Target, a phage gp6-like head-tail connector protein from Fulvimarina (possibly one domain of it): MVAIDLGRTVSPVGLAEAKAWARIERGDEDEVLALLLGAASEAAESELGLAFGPRAFRLVMDEAPPDGWIAAPKRPVVSVDGVLAYDRRGEETSFDPRIHAAIAPDRASIRLSRAVFAAGANGIDVTVTAGLASEEVPAEVKQAILIAASAWFEMRLAVADGGVHTMPAEARRLLRPSRRVRL
Starting binder, a 65-residue minibinder: MLFENVDDIAEYLKEKHGYTDEEALELVFKQMDSDELEELFEFLDDAEDEEEAEEFVEDIIEELK

Structure prediction before any mutation:
Amino acid sequence: MVAIDLGRTVSPVGLAEAKAWARIERGDEDEVLALLLGAASEAAESELGLAFGPRAFRLVMDEAPPDGWIAAPKRPVVSVDGVLAYDRRGEETSFDPRIHAAIAPDRASIRLSRAVFAAGANGIDVTVTAGLASEEVPAEVKQAILIAASAWFEMRLAVADGGVHTMPAEARRLLRPSRRVRL
Amino acid sequence: MLFENVDDIAEYLKEKHGYTDEEALELVFKQMDSDELEELFEFLDDAEDEEEAEEFVEDIIEELK
């Protein structure tokens, strides 16, 4: 299975908020701080398996999973938006996601009907929307992002810029309650 | 209840029959393996009222057990 992020991370912490938190009054390094907020947000997404900002993901698979469950690349799955199956000749059939897809209660996986898999001898293409609005992101996750971005911002003065994407231990502890459960 | 998708059926099972999340999901999975899935939603879309829709769902659930 291949998962394609059709959008991008939306930092749940704004530049002005980060500047206030870190007590940065200057504007001449705003682009650097914004990049570090983005990097910290992406690192938190990767650590948690969450998407910040609801966005589309495309799931492409050749065969049905043995247990029938398809893991979403990011949680929470909000909706299944499209289900396409391709037969042996490459002919496309579109399935109504309303009746042919179910979302697991933990919103980390989906299920497709048997008819989809039966029609998908040459592959299945699913589009889902997954992610949290900024107001839905837990406060401790936002704080972890701030801690990480601020630490990396400070380190740019003393160390080469290229090696700063490791999540600090304090930030990682704040992420733990939101950590994704994996099969 | 109006049933717009298979997830609404899972919610109905939890509310009306006291199913856990896993029990409701197991039955929804059996439904999604059914040859009659499309026909079920044709009946649900055509139901006159909530009581009739619930009767259709109860009949299919019984058949899947």

Both the structures and the binding outcomes discussed here were computed; nothing was measured in the lab.

The site on the target combined a greasy patch with a good deal of positive charge. Target residues I99, A101, A102, I103 and L112 supplied nonpolar surface, W69 and P105 added a flat edge in the loops, and R98, R111 and R114 brought the charge, with H100 among them.

The starting binder met this surface with three helices and the loops beside them. Near its N-terminus, E4 and V6 made backbone hydrogen bonds to target R98, N5 packed against that same arginine, and D7 hydrogen-bonded to the backbone of target I103. On helix 2, D21 and L25 lay against P105, L25 also touched W69, and F29 rested on R111. M32, in the loop after helix 2, covered H100, A101, A102, L112 and S113. On helix 3, D35 and D45 formed salt bridges with R114 and R98, while E38 and F41 sat over I99, with E38 also hydrogen-bonding to H100.

Each design below was built on the incumbent, meaning the best design up to that point, and was compared with it.

**M32->Y**

Engineered into the incumbent, the M32->Y substitution was predicted to preserve binding to the target, so the starting binder remained the incumbent. M32 sat in the loop after helix 2, where it covered five target residues and made a backbone-to-backbone hydrogen bond with R114. Y32 kept only a slight contact with R114. The whole pose shifted, and binder F29 picked up H100 and A101 while L25 exchanged P105 for A102. Those new nonpolar contacts may have made up for what residue 32 gave away.

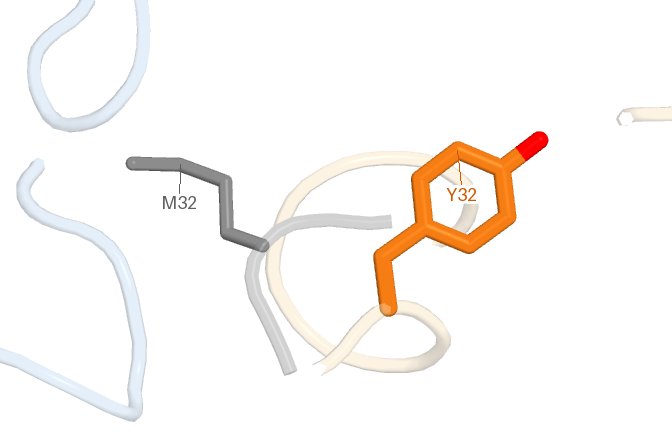
M32->Y in close-up, with the old side chain gray, the new one orange and the target blue; the old binder is laid onto the new pose, and no target residue is close enough to be drawn. The close-ups each come from a single predicted structure, whose polar contacts are dashed; the text goes by what most predictions agree on, which may be fewer bonds.

**D21->V**

Record for D21->V, on helix 2. Predicted outcome: gain of affinity, a plain one, and this design became the incumbent. D21 had been resting its charged side chain on target P105. V21 touched the same proline, but with a nonpolar side chain, which probably suits that surface better. The pose moved as well: binder E26 formed a salt bridge with R111, L25 left P105 for A102, F29 reached H100, and M32 let go of H100 and A101. The gain may therefore owe something to the new pose as well as to residue 21.

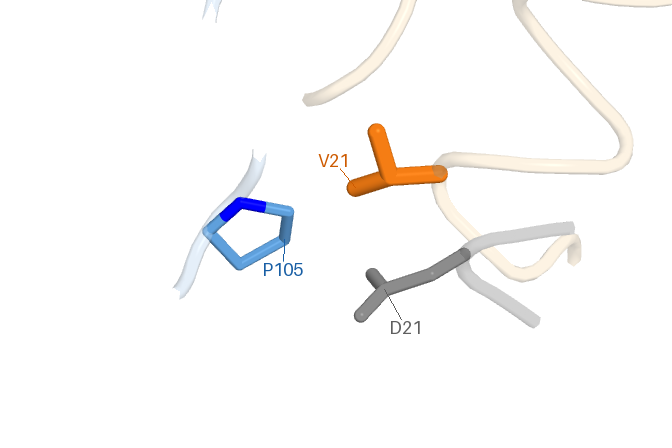
D21->V in close-up against target P105, with the old binder laid onto the new pose.

**D45->E**

Relative to the incumbent, D45->E was predicted to make the binder a poorer binder of the target, and it was not kept. D45 sat on helix 3 and formed a salt bridge with target R98. E45 carried the same charge on a side chain one carbon longer, and it formed the same salt bridge. The contacts therefore don't explain the loss. At most, they suggest that having the right charge here was not enough, and that the shorter acid suited the spot better.

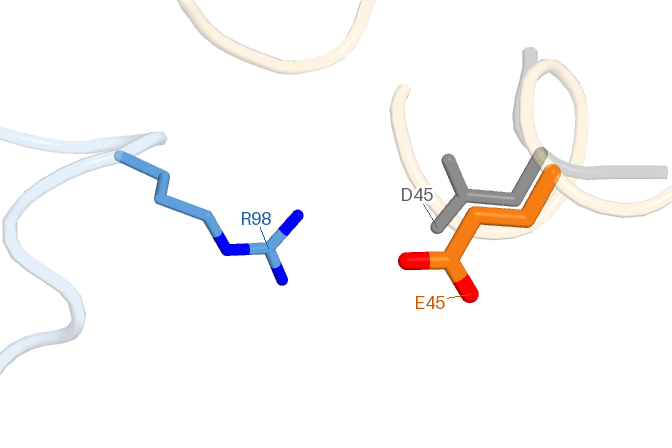
D45->E in close-up beside target R98.

**E4->R**

Engineered into the incumbent, the E4->R substitution was predicted to preserve binding to the target, and the incumbent stayed as it was. Residue 4 lay in the N-terminal loop and met target R98 through its backbone. That hydrogen bond was present with either residue. Since the side chain had no listed contact of its own, it is reasonable that even a reversal of charge made little difference.

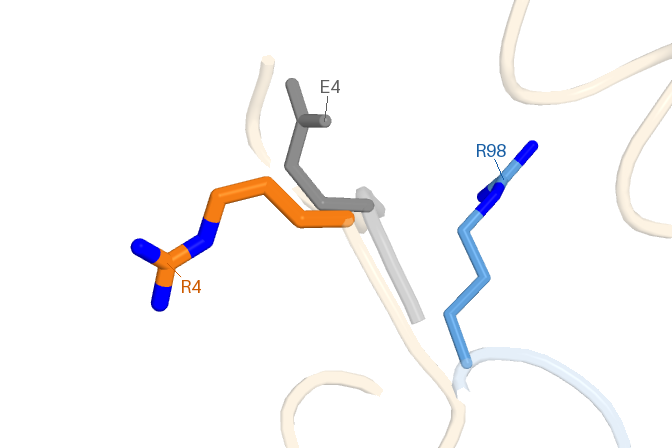
E4->R in close-up beside target R98.

**N5->I with K30->Q**

Record for N5->I together with K30->Q. Predicted outcome: loss of affinity, and a large one, so neither substitution was carried forward. In the incumbent, N5 packed on target R98 from the N-terminal loop, and K30, on helix 2, made a backbone hydrogen bond to R114. With both changed, the model no longer placed the binder reliably, so there were no trustworthy new contacts to compare. I5 swapped a polar side chain for a greasy one next to an arginine, which looks unfavorable, but this design cannot show which of the two changes did the harm.

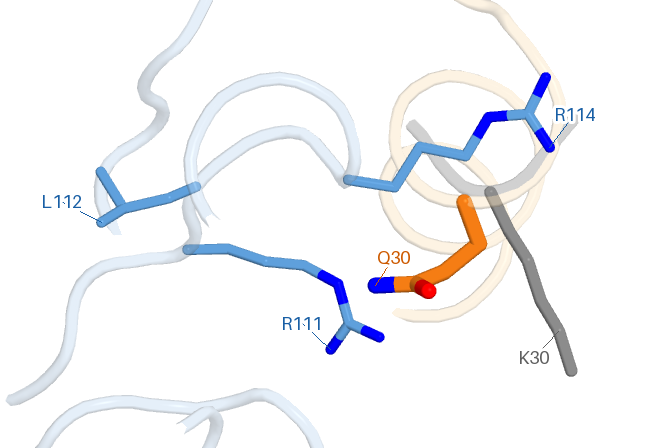
K30->Q in close-up, with target R111, L112 and R114.

**D7->Y**

Relative to the incumbent, D7->Y was predicted to make the binder a poorer binder of the target, so D7 stayed. D7, on helix 1, packed on target A102 and used its side chain to hydrogen-bond to the backbone of I103. Y7 did neither, and only grazed I103 and P105. The likely reason is the loss of that hydrogen bond, with the much larger ring unable to settle in the same place.

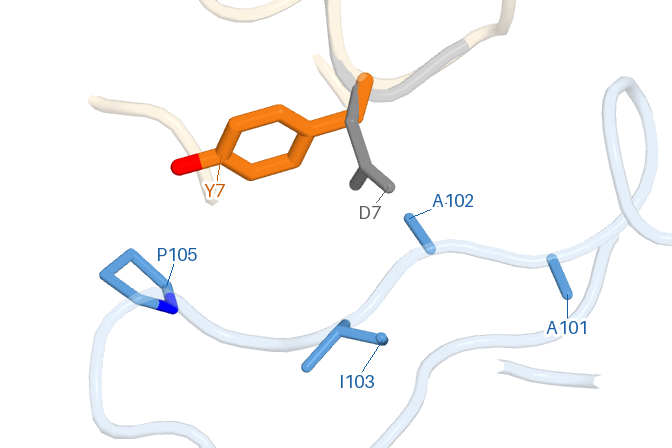
D7->Y in close-up, with target A101, A102, I103 and P105.

**F29->Q**

Engineered into the incumbent, the F29->Q substitution was predicted to loosen binding to the target severely, and it was dropped. By this stage F29 sat at the center of the helix 2 contact. It packed on H100, A101, A102, R111, L112 and S113 of the target, and its backbone hydrogen-bonded to that of R114. With Q29 the model had no dependable placement for the binder. A polar side chain probably could not replace a large aromatic one on such a greasy patch.

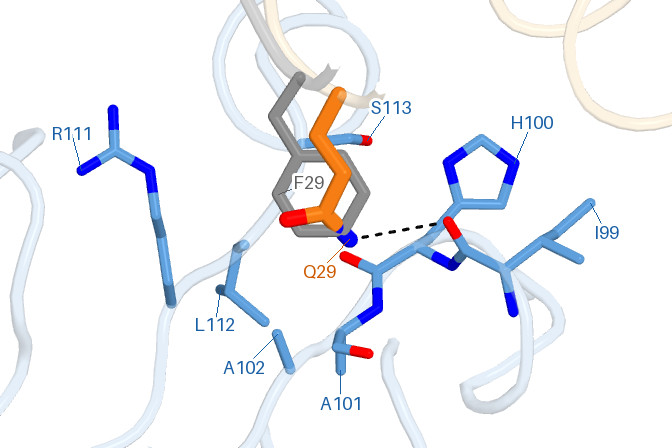
F29->Q in close-up, with target I99, H100, A101, A102, R111, L112 and S113.

**L25->F**

Record for L25->F, one helical turn before F29. Predicted outcome: loss of affinity, so L25 was retained. L25 packed on target W69 and A102, and F25 packed on the same two residues. Around it, the partner of R111 changed from binder E26 to binder E22, which also gained a hydrogen bond to W69. On paper nothing much was missing, so the contacts don't account for the result. The bulkier ring may simply have fitted less comfortably.

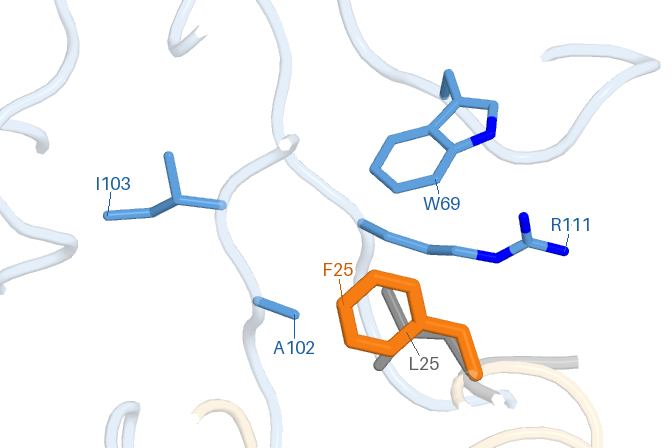
L25->F in close-up, with target W69, A102, I103 and R111.

**E38->R**

Relative to the incumbent, E38->R was predicted to make the binder a poorer binder of the target, and it was set aside. E38, on helix 3, made only light contact with I99 and H100 at this point, and R38 kept just a trace of the I99 contact. So little contact was at stake that charge is the more plausible reason: the substitution put a positive side chain on a binder facing a target surface already rich in arginine.

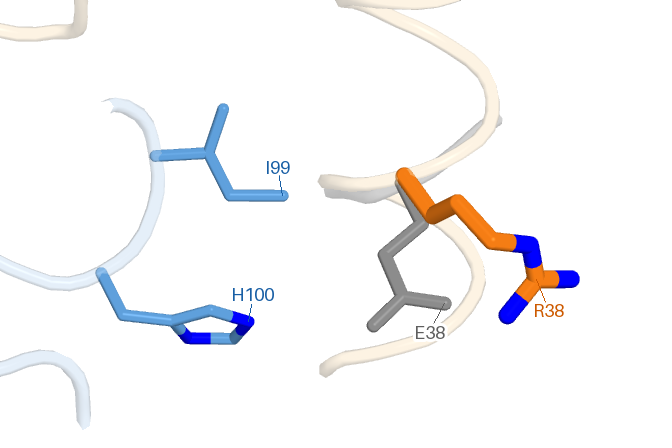
E38->R in close-up, with target I99 and H100.

**E26->M**

Engineered into the incumbent, the E26->M substitution was predicted to loosen binding to the target, and E26 was kept. E26, on helix 2, had formed a salt bridge with target R111 since the D21->V design. M26 has no charge to offer an arginine, and it made no lasting contact with the target at all. Losing the salt bridge is the simplest explanation.

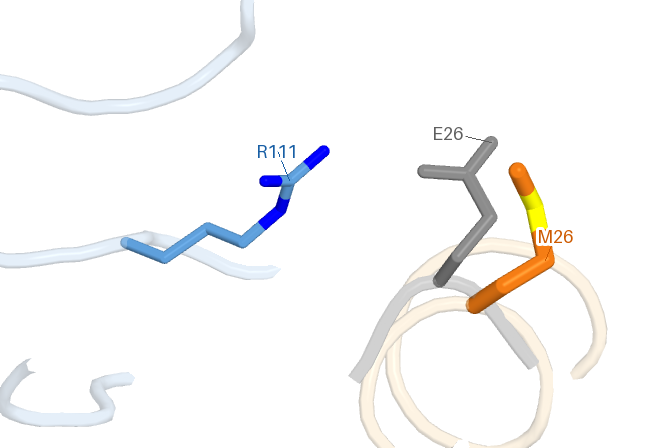
E26->M in close-up beside target R111.

**E26->G**

Record for E26->G, at the same position. Predicted outcome: loss of affinity again, so the incumbent was unchanged. G26 has no side chain to reach R111. This time neighbors stepped in: binder E22 took over the salt bridge with R111 and hydrogen-bonded to W69, and V21 packed on W69. The prediction was still worse, so those contacts did not make up for the change. Glycine also tends to loosen a helix, which may have added to the cost.

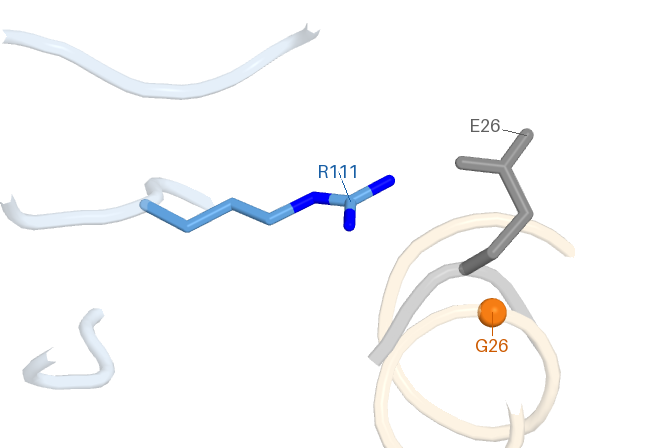
E26->G in close-up beside target R111.

**F29->V**

Relative to the incumbent, F29->V was predicted to make the binder a far poorer binder of the target, and F29 stayed. Valine is nonpolar, so this substitution kept the greasy character that glutamine had lacked, but gave up the size and the ring. Again the model could not settle on a placement. Taken with F29->Q, this suggests that the site needs a side chain that is both nonpolar and large enough to span the patch from H100 to S113.

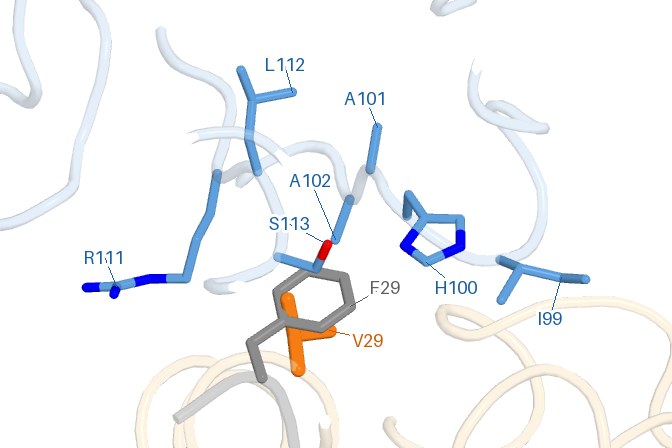
F29->V in close-up, with target I99, H100, A101, A102, R111, L112 and S113.

**K30->E**

Engineered into the incumbent, the K30->E substitution was predicted to tighten binding to the target by a large margin, and this design became the new incumbent. K30 had offered target R114 only a backbone hydrogen bond, with its positive side chain in an arginine-rich neighborhood. E30 kept that bond and also packed on R114. Replacing a like charge with an opposite one is the probable reason. Nearby, E22 took over from E26 as the salt-bridge partner of R111 and hydrogen-bonded to W69, while V21 packed on W69. The same shift had accompanied E26->G without a gain, so it is unlikely to be the whole story.

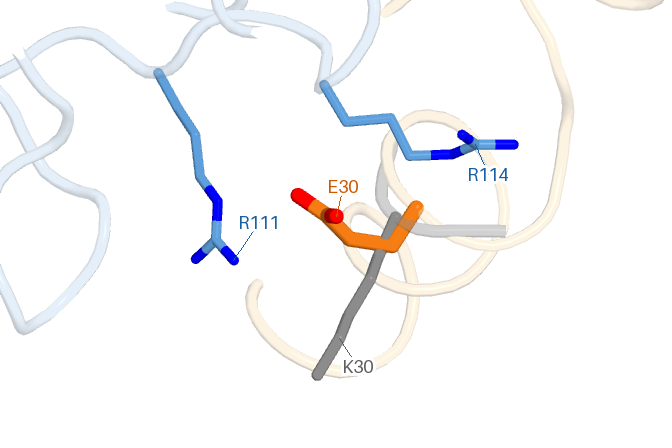
K30->E in close-up, with target R111 and R114.

**E30->L with D45->L**

Record for E30->L together with D45->L. Predicted outcome: loss of affinity, a large one, so both acids stayed. E30 had packed on target R114, and D45 had held a salt bridge with R98. L30 barely met R114, and L45 met nothing steadily. The backbone hydrogen bond from E4 to R98 disappeared too. Two negative charges facing arginines were removed at once, which fits the size of the drop, though the design does not show how much each one contributed.

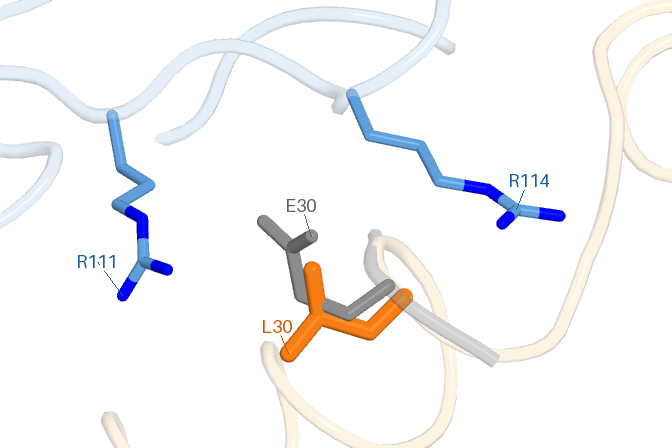
E30->L in close-up, with target R111 and R114.

**E4->W**

Relative to the incumbent, E4->W was predicted to make the binder a far poorer binder of the target, and E4 was kept. W4 retained the backbone hydrogen bond to R98, just as R4 had in the earlier design that held level. The listed contacts therefore give no reason for the loss. What can be said is that this position accepted a long charged side chain but not a bulky aromatic one.

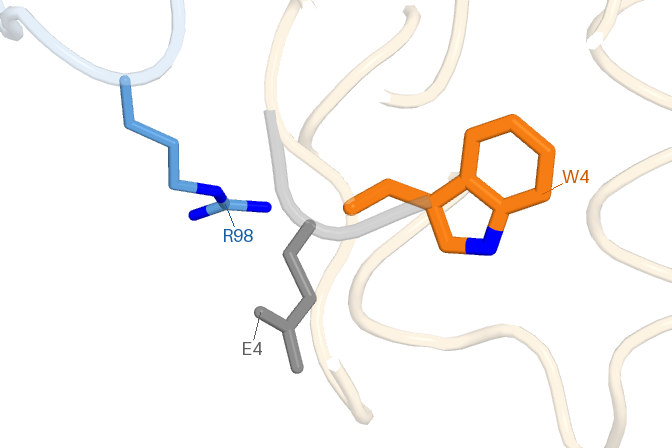
E4->W in close-up beside target R98.

**D7->N with V21->F**

Engineered into the incumbent, D7->N and V21->F together were predicted to tighten binding to the target, and the pair was carried forward as the new incumbent. N7 did what D7 had done, packing on A102 and hydrogen-bonding to the backbone of I103. F21 held on to W69 and P105 and added I103. E30 also gained a salt bridge with R111, and E38 packed on H100. The larger nonpolar surface at position 21 is a likely contributor, but neither substitution was tested alone, so the credit remains shared.

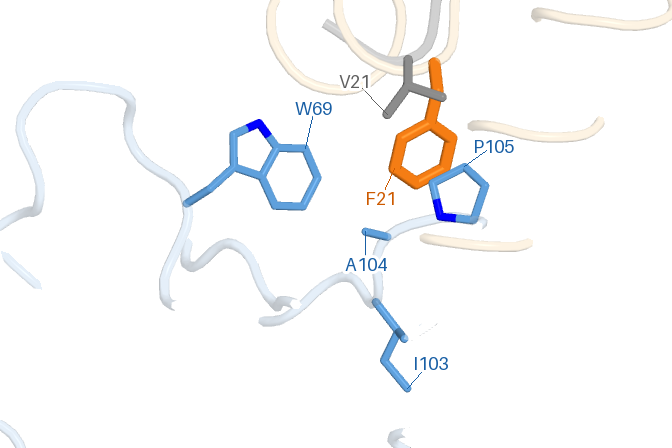
V21->F in close-up, with target W69, I103, A104 and P105.

**E26->D**

Record for E26->D. Predicted outcome: no change in affinity, so the incumbent stood. E26 by now only brushed R111, whereas D26 formed a salt bridge with it. An extra salt bridge might be expected to help, but E30 was already paired with R111, so the new one may have been largely redundant.

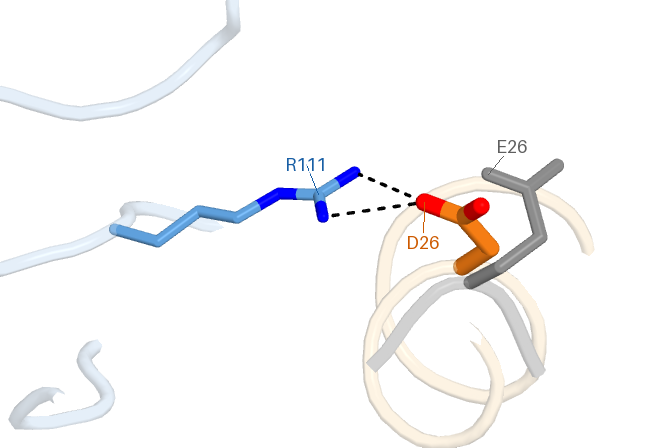
E26->D in close-up beside target R111.

**Where it ended up**

The best design overall was the one carrying N7, F21 and E30. It was predicted to bind far better than the starting binder, with a confidently modelled interface.

Final binder: MLFENVNDIAEYLKEKHGYTFEEALELVFEQMDSDELEELFEFLDDAEDEEEAEEFVEDIIEELK

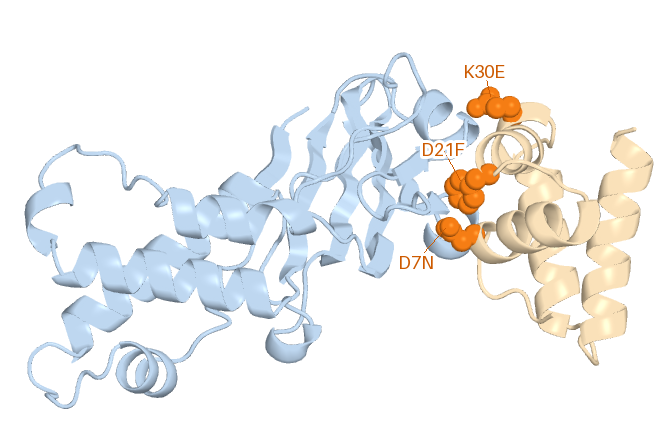
The whole final complex, with the target pale blue, the binder pale orange, and the side chains that differ from the start shown as orange spheres.

**What this target wants from a binder**

The predictions favor a nonpolar ridge along helix 2, flanked by negative charge. Position 29 matters most clearly: it calls for a large aromatic side chain over H100 to S113, and both a polar and a smaller nonpolar replacement failed badly. Position 21 favors a nonpolar side chain against W69 and P105, with phenylalanine promising though tested only alongside D7->N. Position 25 favors leucine over phenylalanine.

For the arginines, the predictions favor glutamate at 30, near R111 and R114, and aspartate at 45, opposite R98. An acid at 26 helped while it was the partner of R111, and either acid served later. Position 38 also favors glutamate over arginine. Position 7 needs a compact side chain that can hydrogen-bond to the backbone of I103, which both aspartate and asparagine can do.

The things to avoid are added positive charge facing the arginines, bulky aromatics at 4 or 7, and the loss of acids that pair with R98 or R111. Position 32 looked tolerant in its single test, and the role of N5 remains open, because it was changed only together with K30.